# Reading a Charged Ridge: Nanobody Mutations against a Bacterial DUF503 Domain Protein

How does a small binder hold a surface where acids and arginines sit side by side? The target is a bacterial DUF503 domain-containing protein, possibly one domain of a longer chain. The site pairs a helical stretch rich in charged and polar side chains with strands that offer isoleucine, valine and more arginine. A binder must answer each charge with its opposite, avoid placing like against like, and still fit closely over the greasy patches.

Target sequence: MHIAMLTITFSLPGCGSLKEKRQRMGGMHERFGRNPSVAVCESGEHNSHDASEWSFVVVAASRREVESLCSRIEDKIQSTVDARIISVTREFL

The binder is a nanobody, numbered sequentially along the chain shown.

Starting nanobody: QVQLVESGGALVQPGGSLRLSCAASGFTVSGSNLRWYRQAPGKEREWVAGMYKSAGAISYEDSVKGRFTISRDDARNTVYLQMNSLKPEDTAVYYCNVDSDDEYWGQGTQVTVSS

The two are predicted to dock like this:
């Protein structure tokens, strides 16, 4: 069993309010939290309207599977989320 | 059919530089999420760098940040990894990868940093 924490930080250019941020970042739990191998939460930048931080705990039978899940999360975010990825970190637990 | 061919690996001294190439066919690098990975002897494969579809989305693993630069040449459909200030810890087989769903892994290219 292998476990990793994927943390992604975002910039939201042109975002002027926390309400707008929630609209642009909405659906993260629904997009990723339905997968029993993935736990998801907003992990930082809660009071910033133009920045966001989200963490994903990923579990699988092999390291290859954990790496693949992390990449799929990143790809889905890039195609569906109205924000710029600033950084990506993967930490094996 | 997607193909990725890594090249440019060599033996270099600590502090040296090396540029890796990843020639792509079957897709357009500019429309894809691109990643470099490495696997050191006796270790599991680890993510090194990512370049996302948006030209402003580039990210690096902490231990290579400031030393490695990912880039691409759209005319040659090729991804690069410029590696500077190389350390013995950077010794590994380096692989490139496109879009996670295909899981294509070539043979990679060997980088050895040793005096």
């Amino acid at each position: 069993m292998h476990i990793a924490m994927l943390t992604i930080t975002f910039s939201l250019p042109g975002c002027g309010s926390l309400k707008e941020k929630r609209q642009r970042m909405g659906g993260m739990h629904e997009r990723f939290g339905r997968n029993p191998s993935v736990a998801v939460c907003e992990s930082g930048e809660h009071n910033s309207h133009d920045a966001s931080e989200w963490s994903f705990v990923v579990v699988a039978a092999s390291r290859r599977e954990v790496e693949s899940l992390c990449s799929r999360i990143e790809d889905k975010i890039q195609s569906t989320v109205d924000a710029r990825i600033i950084s990506v970190t993967r930490e094996f637990l | 059919q997607v193909q990725l061919v890594e090249s440019g690996g060599a033996l270099v001294q600590p502090g040296g530089s090396l540029r890796l190439s990843c020639a792509a066919s079957g897709f357009t690098v500019s429309g894809s999420n691109l990643r470099w990975y490495r696997q050191a002897p006796g270790k599991e494969r680890e993510w090194v760098a990512g370049m996302y579809k948006s030209a402003g989305a580039i990210s690096y693993e902490d231990s290579v940040k400031g030393r490695f630069t990912i880039s691409r040449d759209d005319a040659r459909n090729t991804v690069y990894l410029q590696m500077n200030s190389l350390k013995p810890e950077d010794t590994a087989v380096y692989y490139c990868n496109v879009d996670s769903d295909d899981e294509y892994w070539g043979q990679g290219t060997q980088v050895t940093v040793s005096s």

In this first template, binder R35 (CDR1) reaches target S71, E74 and D75 on the helices. Binder Y52 and S59 (CDR2) meet E74 and V88, and S100 (CDR3) meets S71, R72 and D75. Structures and binding changes alike are computed, from a model that judges predicted interfaces; nothing here has been measured.

## S59->N

How would binding to the target shift if the binder took on S59->N?

Result: It would probably weaken, and the template stays unchanged. In CDR2, S59 hydrogen-bonds to the backbone of target V88 and rests against that residue. With N59 the model finds no pose it trusts. Asparagine is also polar, so its larger size is the likelier problem.

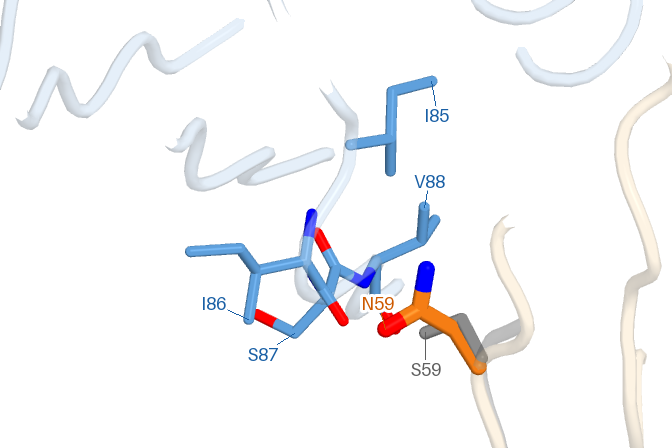
Close-up of S59->N laid onto the earlier design's pose, with the old side chain gray, the new one orange and target residues I85, I86, S87 and V88 blue. Only one of the repeated predictions is pictured each time, with dashes for its possible hydrogen bonds; the text counts only contacts that most of the models share.

## Y52->Q with E103->I

Can you tell me whether Y52->Q and E103->I together improve or worsen binding to the target?

Result: They are predicted to worsen it, so the template is kept. Y52 (CDR2) hydrogen-bonds to target E74 and lies against E74 and V88; E103 (CDR3) has no steady target contact. The model cannot place the double mutant reliably. Glutamine lacks tyrosine's aromatic ring, which may matter, but the pair leaves the blame unassigned.

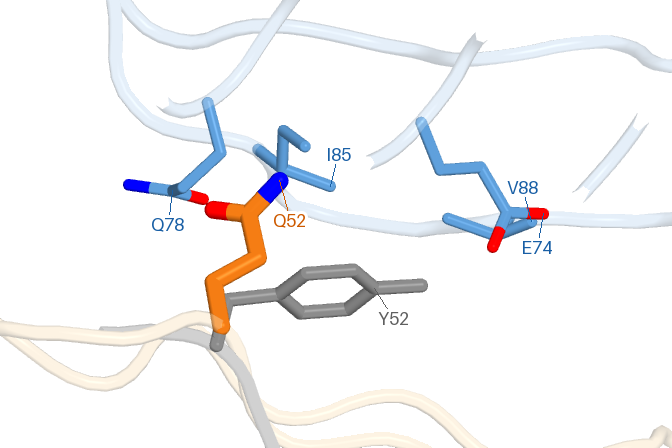
Close-up of Y52->Q laid onto the earlier design's pose, with target residues E74, Q78, I85 and V88.

## Y52->R

Does Y52->R confer improved recognition of the target?

Result: No, recognition is predicted to worsen, and the template stands. Arginine could in principle pair with the acid E74, yet no dependable pose emerges. Opposite charge alone apparently does not replace an aromatic side chain that touches both E74 and V88.

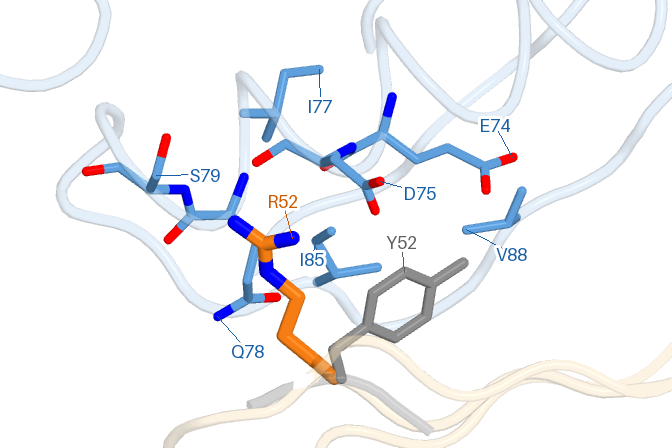
Close-up of Y52->R laid onto the earlier design's pose, with target residues E74, D75, I77, Q78, S79, I85 and V88.

## G56->D with S100->G

How would binding to the target shift if the binder took on G56->D and S100->G?

Result: It would likely weaken; neither mutation is carried forward. G56 (CDR2) only grazes target I85, while S100 (CDR3) touches S71 and R72 and hydrogen-bonds to D75 through both side chain and backbone. The new design has no trustworthy pose. Glycine removes the serine side chain and its hydrogen bond, a plausible cost, though the added acid at 56 could equally contribute.

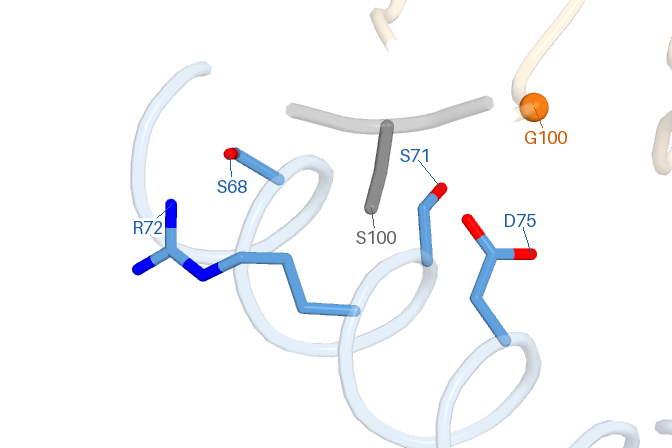
Close-up of S100->G laid onto the earlier design's pose, with target residues S68, S71, R72 and D75.

## R35->K

Can you tell me whether R35->K improves or worsens binding to the target?

Result: It probably worsens it, and R35 remains in the template. This CDR1 arginine forms salt bridges with target E74 and D75 and hydrogen-bonds to the backbone of S71, despite lying near the like-charged R90. Lysine keeps the positive charge, but the model settles on no clear pose. Charge alone therefore seems insufficient; arginine's greater capacity for hydrogen bonding may be needed too.

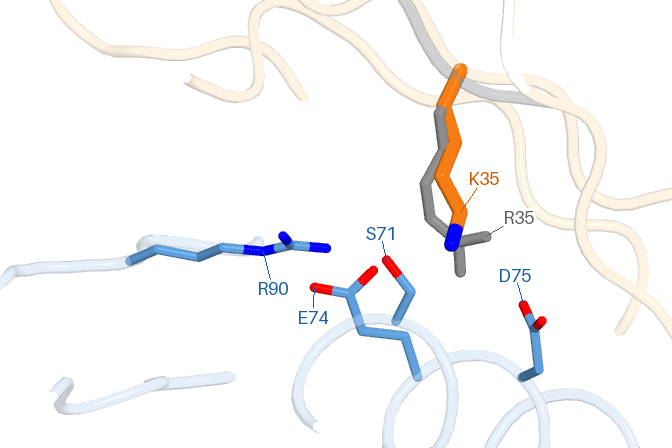
Close-up of R35->K laid onto the earlier design's pose, with target residues S71, E74, D75 and R90.

## R35->G with S100->R

Does combining R35->G with S100->R confer improved recognition of the target?

Result: No, the prediction is worse recognition, and the template does not change. G35 has no side chain to pair with E74 and D75. R100 brings a positive charge to a spot where serine met both R72 and D75, so it could be repelled or attracted. No credible pose shows which, and the two effects cannot be separated.

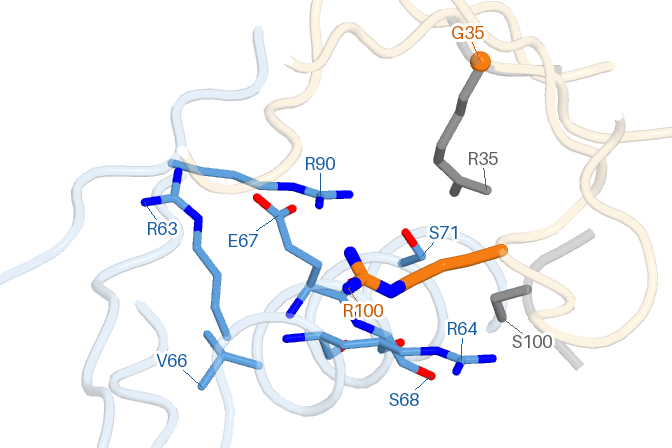
Close-up of S100->R and R35->G laid onto the earlier design's pose, with target residues R63, R64, V66, E67, S68, S71 and R90.

## D99->G

How would binding to the target shift if the binder took on D99->G?

Result: It would probably strengthen, so G99 enters the template. D99 (CDR3) sits close to target D75, acid facing acid; G99 merely brushes that residue. Relief of this repulsion is the likely reason. Elsewhere, A57 gains contact with target I86, while N33 loses its packing against D75 and S100 its side-chain hydrogen bond there.

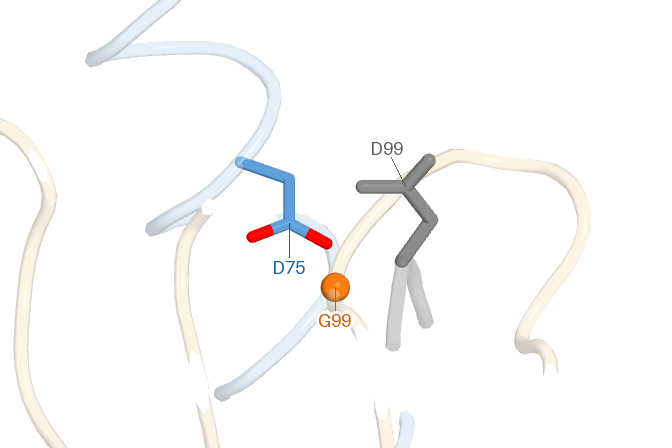
Close-up of D99->G, with target residue D75.

## R35->G with S59->D

Can you tell me whether R35->G and S59->D together improve or worsen binding to the target?

Result: They are predicted to worsen it, and the template with G99 is retained. In that template R35 bonds to S71's side chain as well as its backbone, and still pairs with E74 and D75. Glycine can supply none of this. D59 also replaces the small, neutral serine at V88. The model offers no firm pose, so the shares of the loss stay unknown.

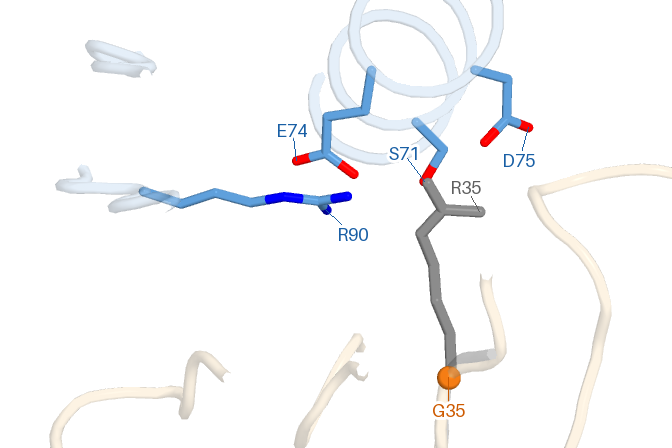
Close-up of R35->G laid onto the earlier design's pose, with target residues S71, E74, D75 and R90.

## A57->G with S59->T

Does combining A57->G with S59->T confer improved recognition of the target?

Result: No, recognition is predicted to fall sharply; the template is untouched. A57 (CDR2) lies against target I85 and I86, and S59 against V88. Glycine gives up the methyl group that meets the isoleucines, whereas threonine keeps serine's hydroxyl but adds bulk. Either could hurt, and without a reliable pose the pair cannot be untangled.

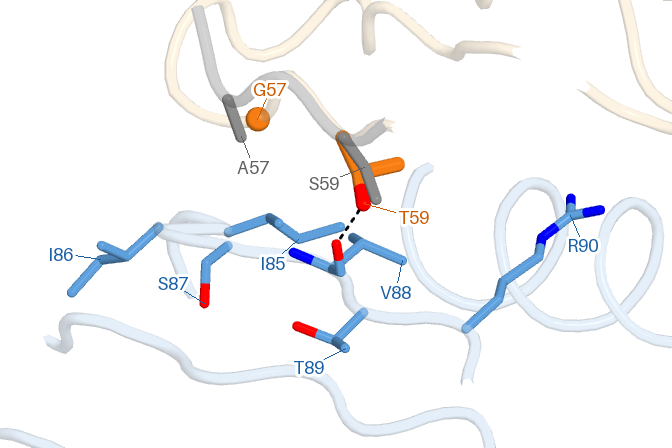
Close-up of S59->T and A57->G, with target residues I85, I86, S87, V88, T89 and R90.

## K53->H with S59->I

How would binding to the target shift if the binder took on K53->H and S59->I?

Result: It would likely weaken by a large margin, leaving the template as before. K53 (CDR2) rests against target Q78, and S59 hydrogen-bonds to V88's backbone. Isoleucine is bulkier and cannot make that bond, a probable handicap. Histidine's part is unclear, since the predicted pose is not dependable.

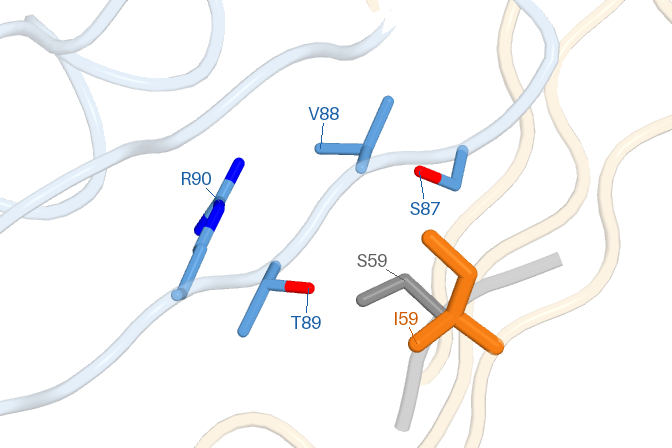
Close-up of S59->I, with target residues S87, V88, T89 and R90.

## G31->N with I58->T

Can you tell me whether G31->N and I58->T together improve or worsen binding to the target?

Result: They are predicted to improve it greatly, and both join G99 in the template. The contacts do not explain the size of this gain. N31 (CDR1) has no steady target contact, and T58 (CDR2) just grazes V88. S100 regains contacts with S71, R72 and D75, but hydrogen bonds from Y37 to S71, E44 to R64's backbone and S59 to V88's backbone disappear. Neither mutation can claim the credit alone.

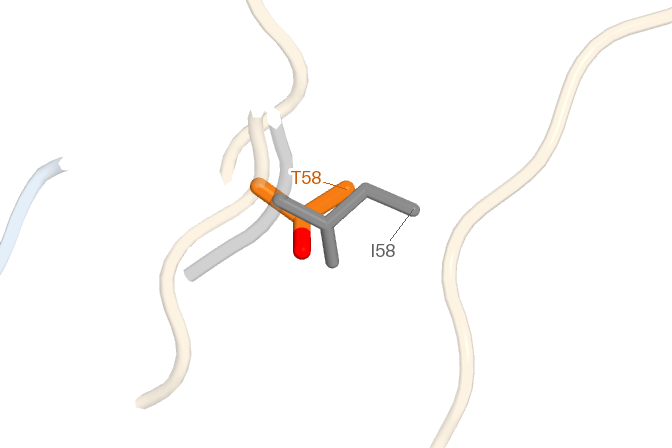
Close-up of I58->T, with no target residue close enough to be drawn.

## E103->G

Does E103->G confer improved recognition of the target?

Result: Yes, recognition is predicted to improve, and G103 is added to the template. Neither E103 nor G103 holds a steady target contact, so any benefit is indirect. Nearby in CDR3, D101 now forms a salt bridge with target R64, which may help. In exchange, S100 loses its firm contacts with S71 and R72 and its backbone hydrogen bond to D75.

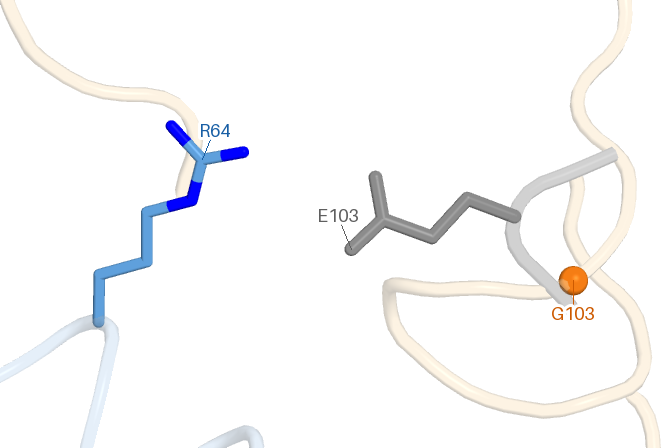
Close-up of E103->G, with target residue R64.

## Y52->I with S100->T

How would binding to the target shift if the binder took on Y52->I and S100->T?

Result: It would probably weaken, so neither mutation is kept. I52 still touches E74, along with Q78 and I85, but cannot hydrogen-bond to E74 as Y52 does. T100 gains contact with S71 and R72, and N33 with D75. Against that, S54 and A57 lose contact with I85, and the D101 salt bridge to R64 goes. The lost tyrosine bond may matter, but the pair does not isolate it.

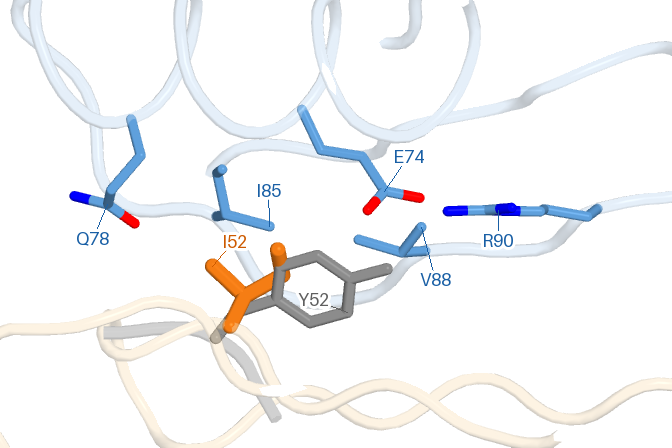
Close-up of Y52->I, with target residues E74, Q78, I85, V88 and R90.

## Y52->K

Can you tell me whether Y52->K improves or worsens binding to the target?

Result: It is predicted to worsen it badly, and Y52 stays in the template. The whole binder adopts a different pose, in which K52 only skims Q78 and V81 instead of engaging E74 and V88. As with arginine here, a positive charge seems a poor substitute for the aromatic ring and hydroxyl.

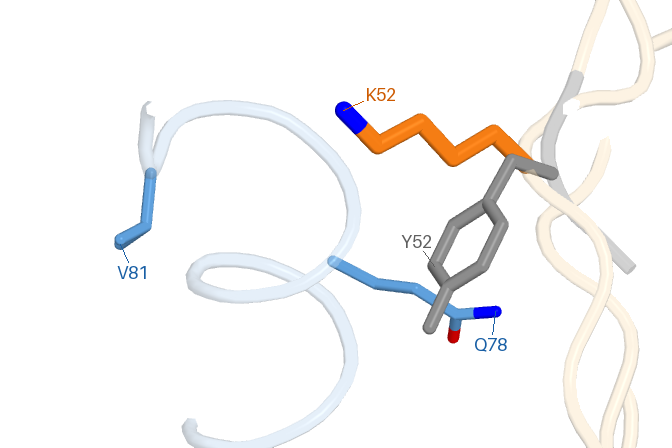
Close-up of Y52->K, with the old binder laid onto the new pose and target residues Q78 and V81.

## Y52->F

Does Y52->F confer improved recognition of the target?

Result: No, recognition probably worsens, and the template holds. F52 keeps the ring and still lies against E74 and V88. What vanishes is the hydrogen bond to E74, because phenylalanine has no hydroxyl. This single mutation suggests that the hydroxyl itself contributes.

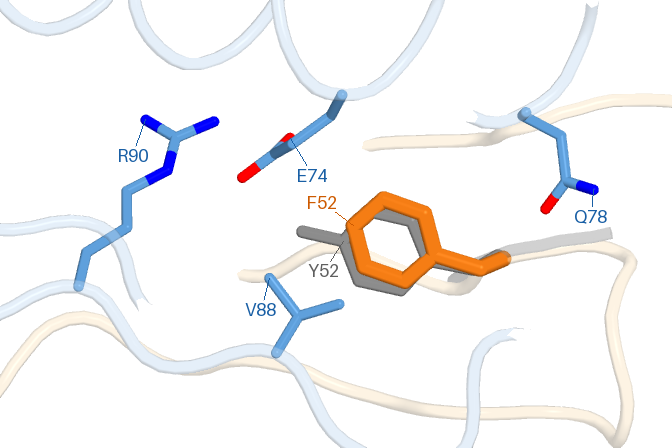
Close-up of Y52->F, with target residues E74, Q78, V88 and R90.

## A57->R

How would binding to the target shift if the binder took on A57->R?

Result: It would likely weaken severely; A57 remains in the template. The small, nonpolar alanine rests against target I85. Arginine is long and charged, a probable mismatch for an isoleucine, and the model gives no pose worth trusting.

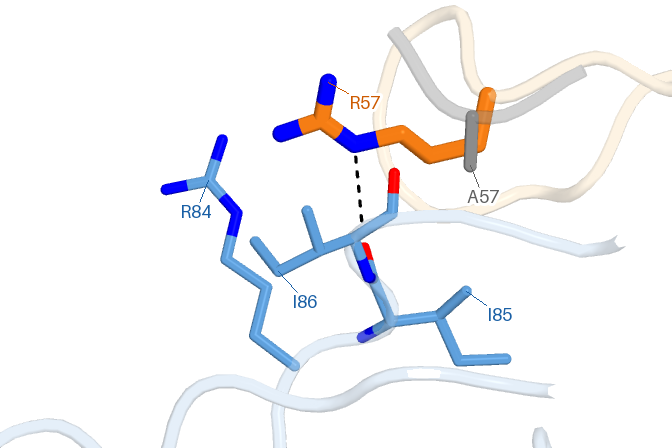
Close-up of A57->R, with target residues R84, I85 and I86.

## R35->N

Can you tell me whether R35->N improves or worsens binding to the target?

Result: It is predicted to worsen it markedly, so the template keeps its arginine. R35 pairs with E74 and D75 and hydrogen-bonds to S71. Asparagine is polar but neutral, so it cannot form those salt bridges, which likely accounts for some of the loss. The resulting pose is too uncertain to show more.

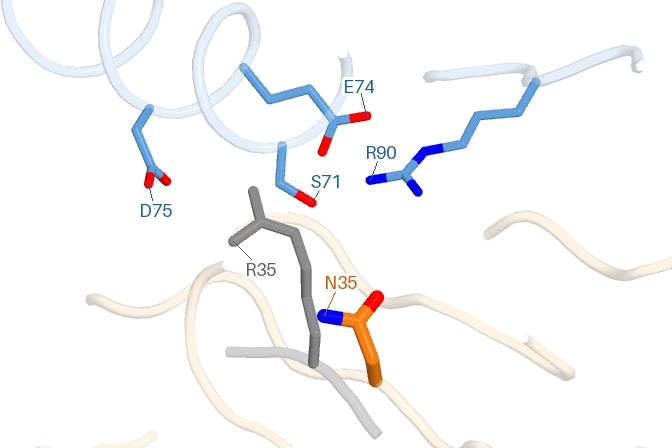
Close-up of R35->N, with target residues S71, E74, D75 and R90.

## S59->H

Does S59->H confer improved recognition of the target?

Result: No, recognition is predicted to worsen greatly, and S59 is retained. In the current template this serine touches V88 without the earlier hydrogen bond. Histidine is much larger, and no convincing pose results; as with asparagine, size is the likely obstacle.

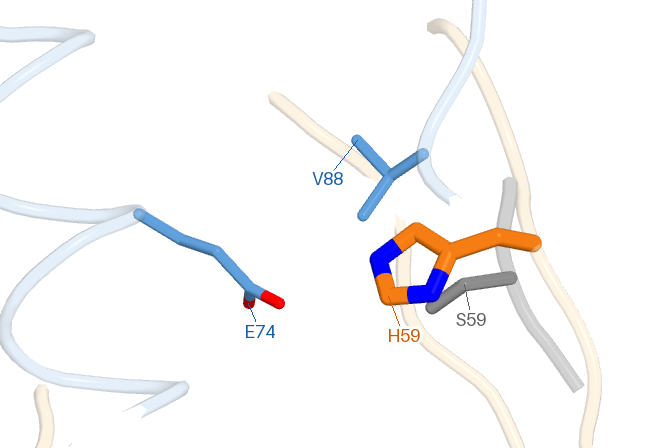
Close-up of S59->H, with target residues E74 and V88.

## R35->H with A57->I

How would binding to the target shift if the binder took on R35->H and A57->I?

Result: It would probably weaken strongly, and the template is left alone. H35 only grazes S71, E74 and R90, losing the arginine's salt bridges and hydrogen bonds. I57 moves from I85 to I86 and S87. New contacts form, including N33 to Q78 and Y37 to E67, but S54's bond to I85's backbone and E61's salt bridge with R63 are lost. The missing salt bridges at 35 are a plausible cause, though I57 may share it.

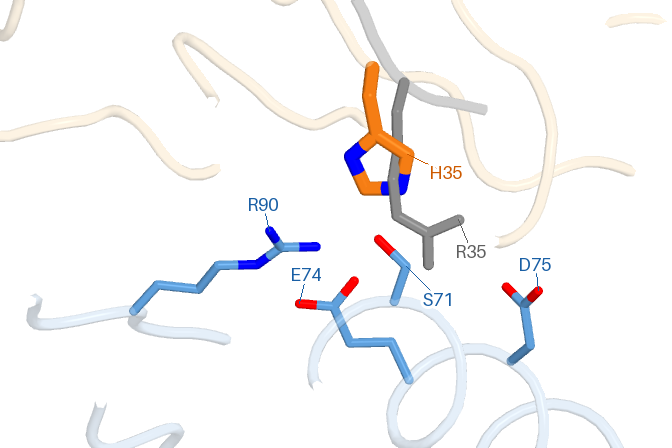
Close-up of R35->H, with target residues S71, E74, D75 and R90.

## The final design

The best design overall is the template carrying D99->G, G31->N, I58->T and E103->G. Its binding is predicted to be far better than the starting nanobody's, and its modelled interface is confident.

Final nanobody: QVQLVESGGALVQPGGSLRLSCAASGFTVSNSNLRWYRQAPGKEREWVAGMYKSAGATSYEDSVKGRFTISRDDARNTVYLQMNSLKPEDTAVYYCNVGSDDGYWGQGTQVTVSS

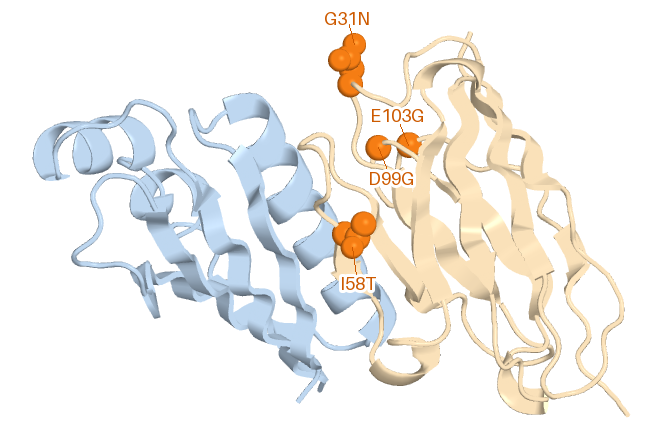
The whole final complex, with the target pale blue, the binder pale orange and the side chains that differ from the start shown as orange spheres.

## What this target wants from a binder

The predictions favor arginine at binder position 35, where it answers target E74 and D75 and bonds to S71. Lysine and asparagine each do worse alone, so positive charge is useful but not sufficient. Glycine and histidine also fail there, though only in combinations.

At position 52 they favor tyrosine: a ring against E74 and V88, plus a hydroxyl that bonds to E74. Phenylalanine loses the bond, while arginine and lysine lose the aromatic character. Glutamine and isoleucine fare poorly too, but in paired mutations.

Beside V88, position 59 favors small serine. Asparagine and histidine are worse alone; aspartate, threonine and isoleucine are worse in company. Near I85, position 57 favors small, nonpolar alanine. Arginine is strongly disfavored, while the verdicts on glycine and isoleucine are clouded by their partners.

In CDR3, avoid an acid at 99, close to target D75. An acid at 101 can instead pair with R64. Glycine at 103 is favored over glutamate, for reasons the contacts show only indirectly. N31 and T58 are favored as a pair, without a clear explanation. Serine at 100 is best left in place for now, since its replacements were only tried alongside other mutations. The broad lesson is to match charges across the helices and keep side chains small where CDR2 meets the strands.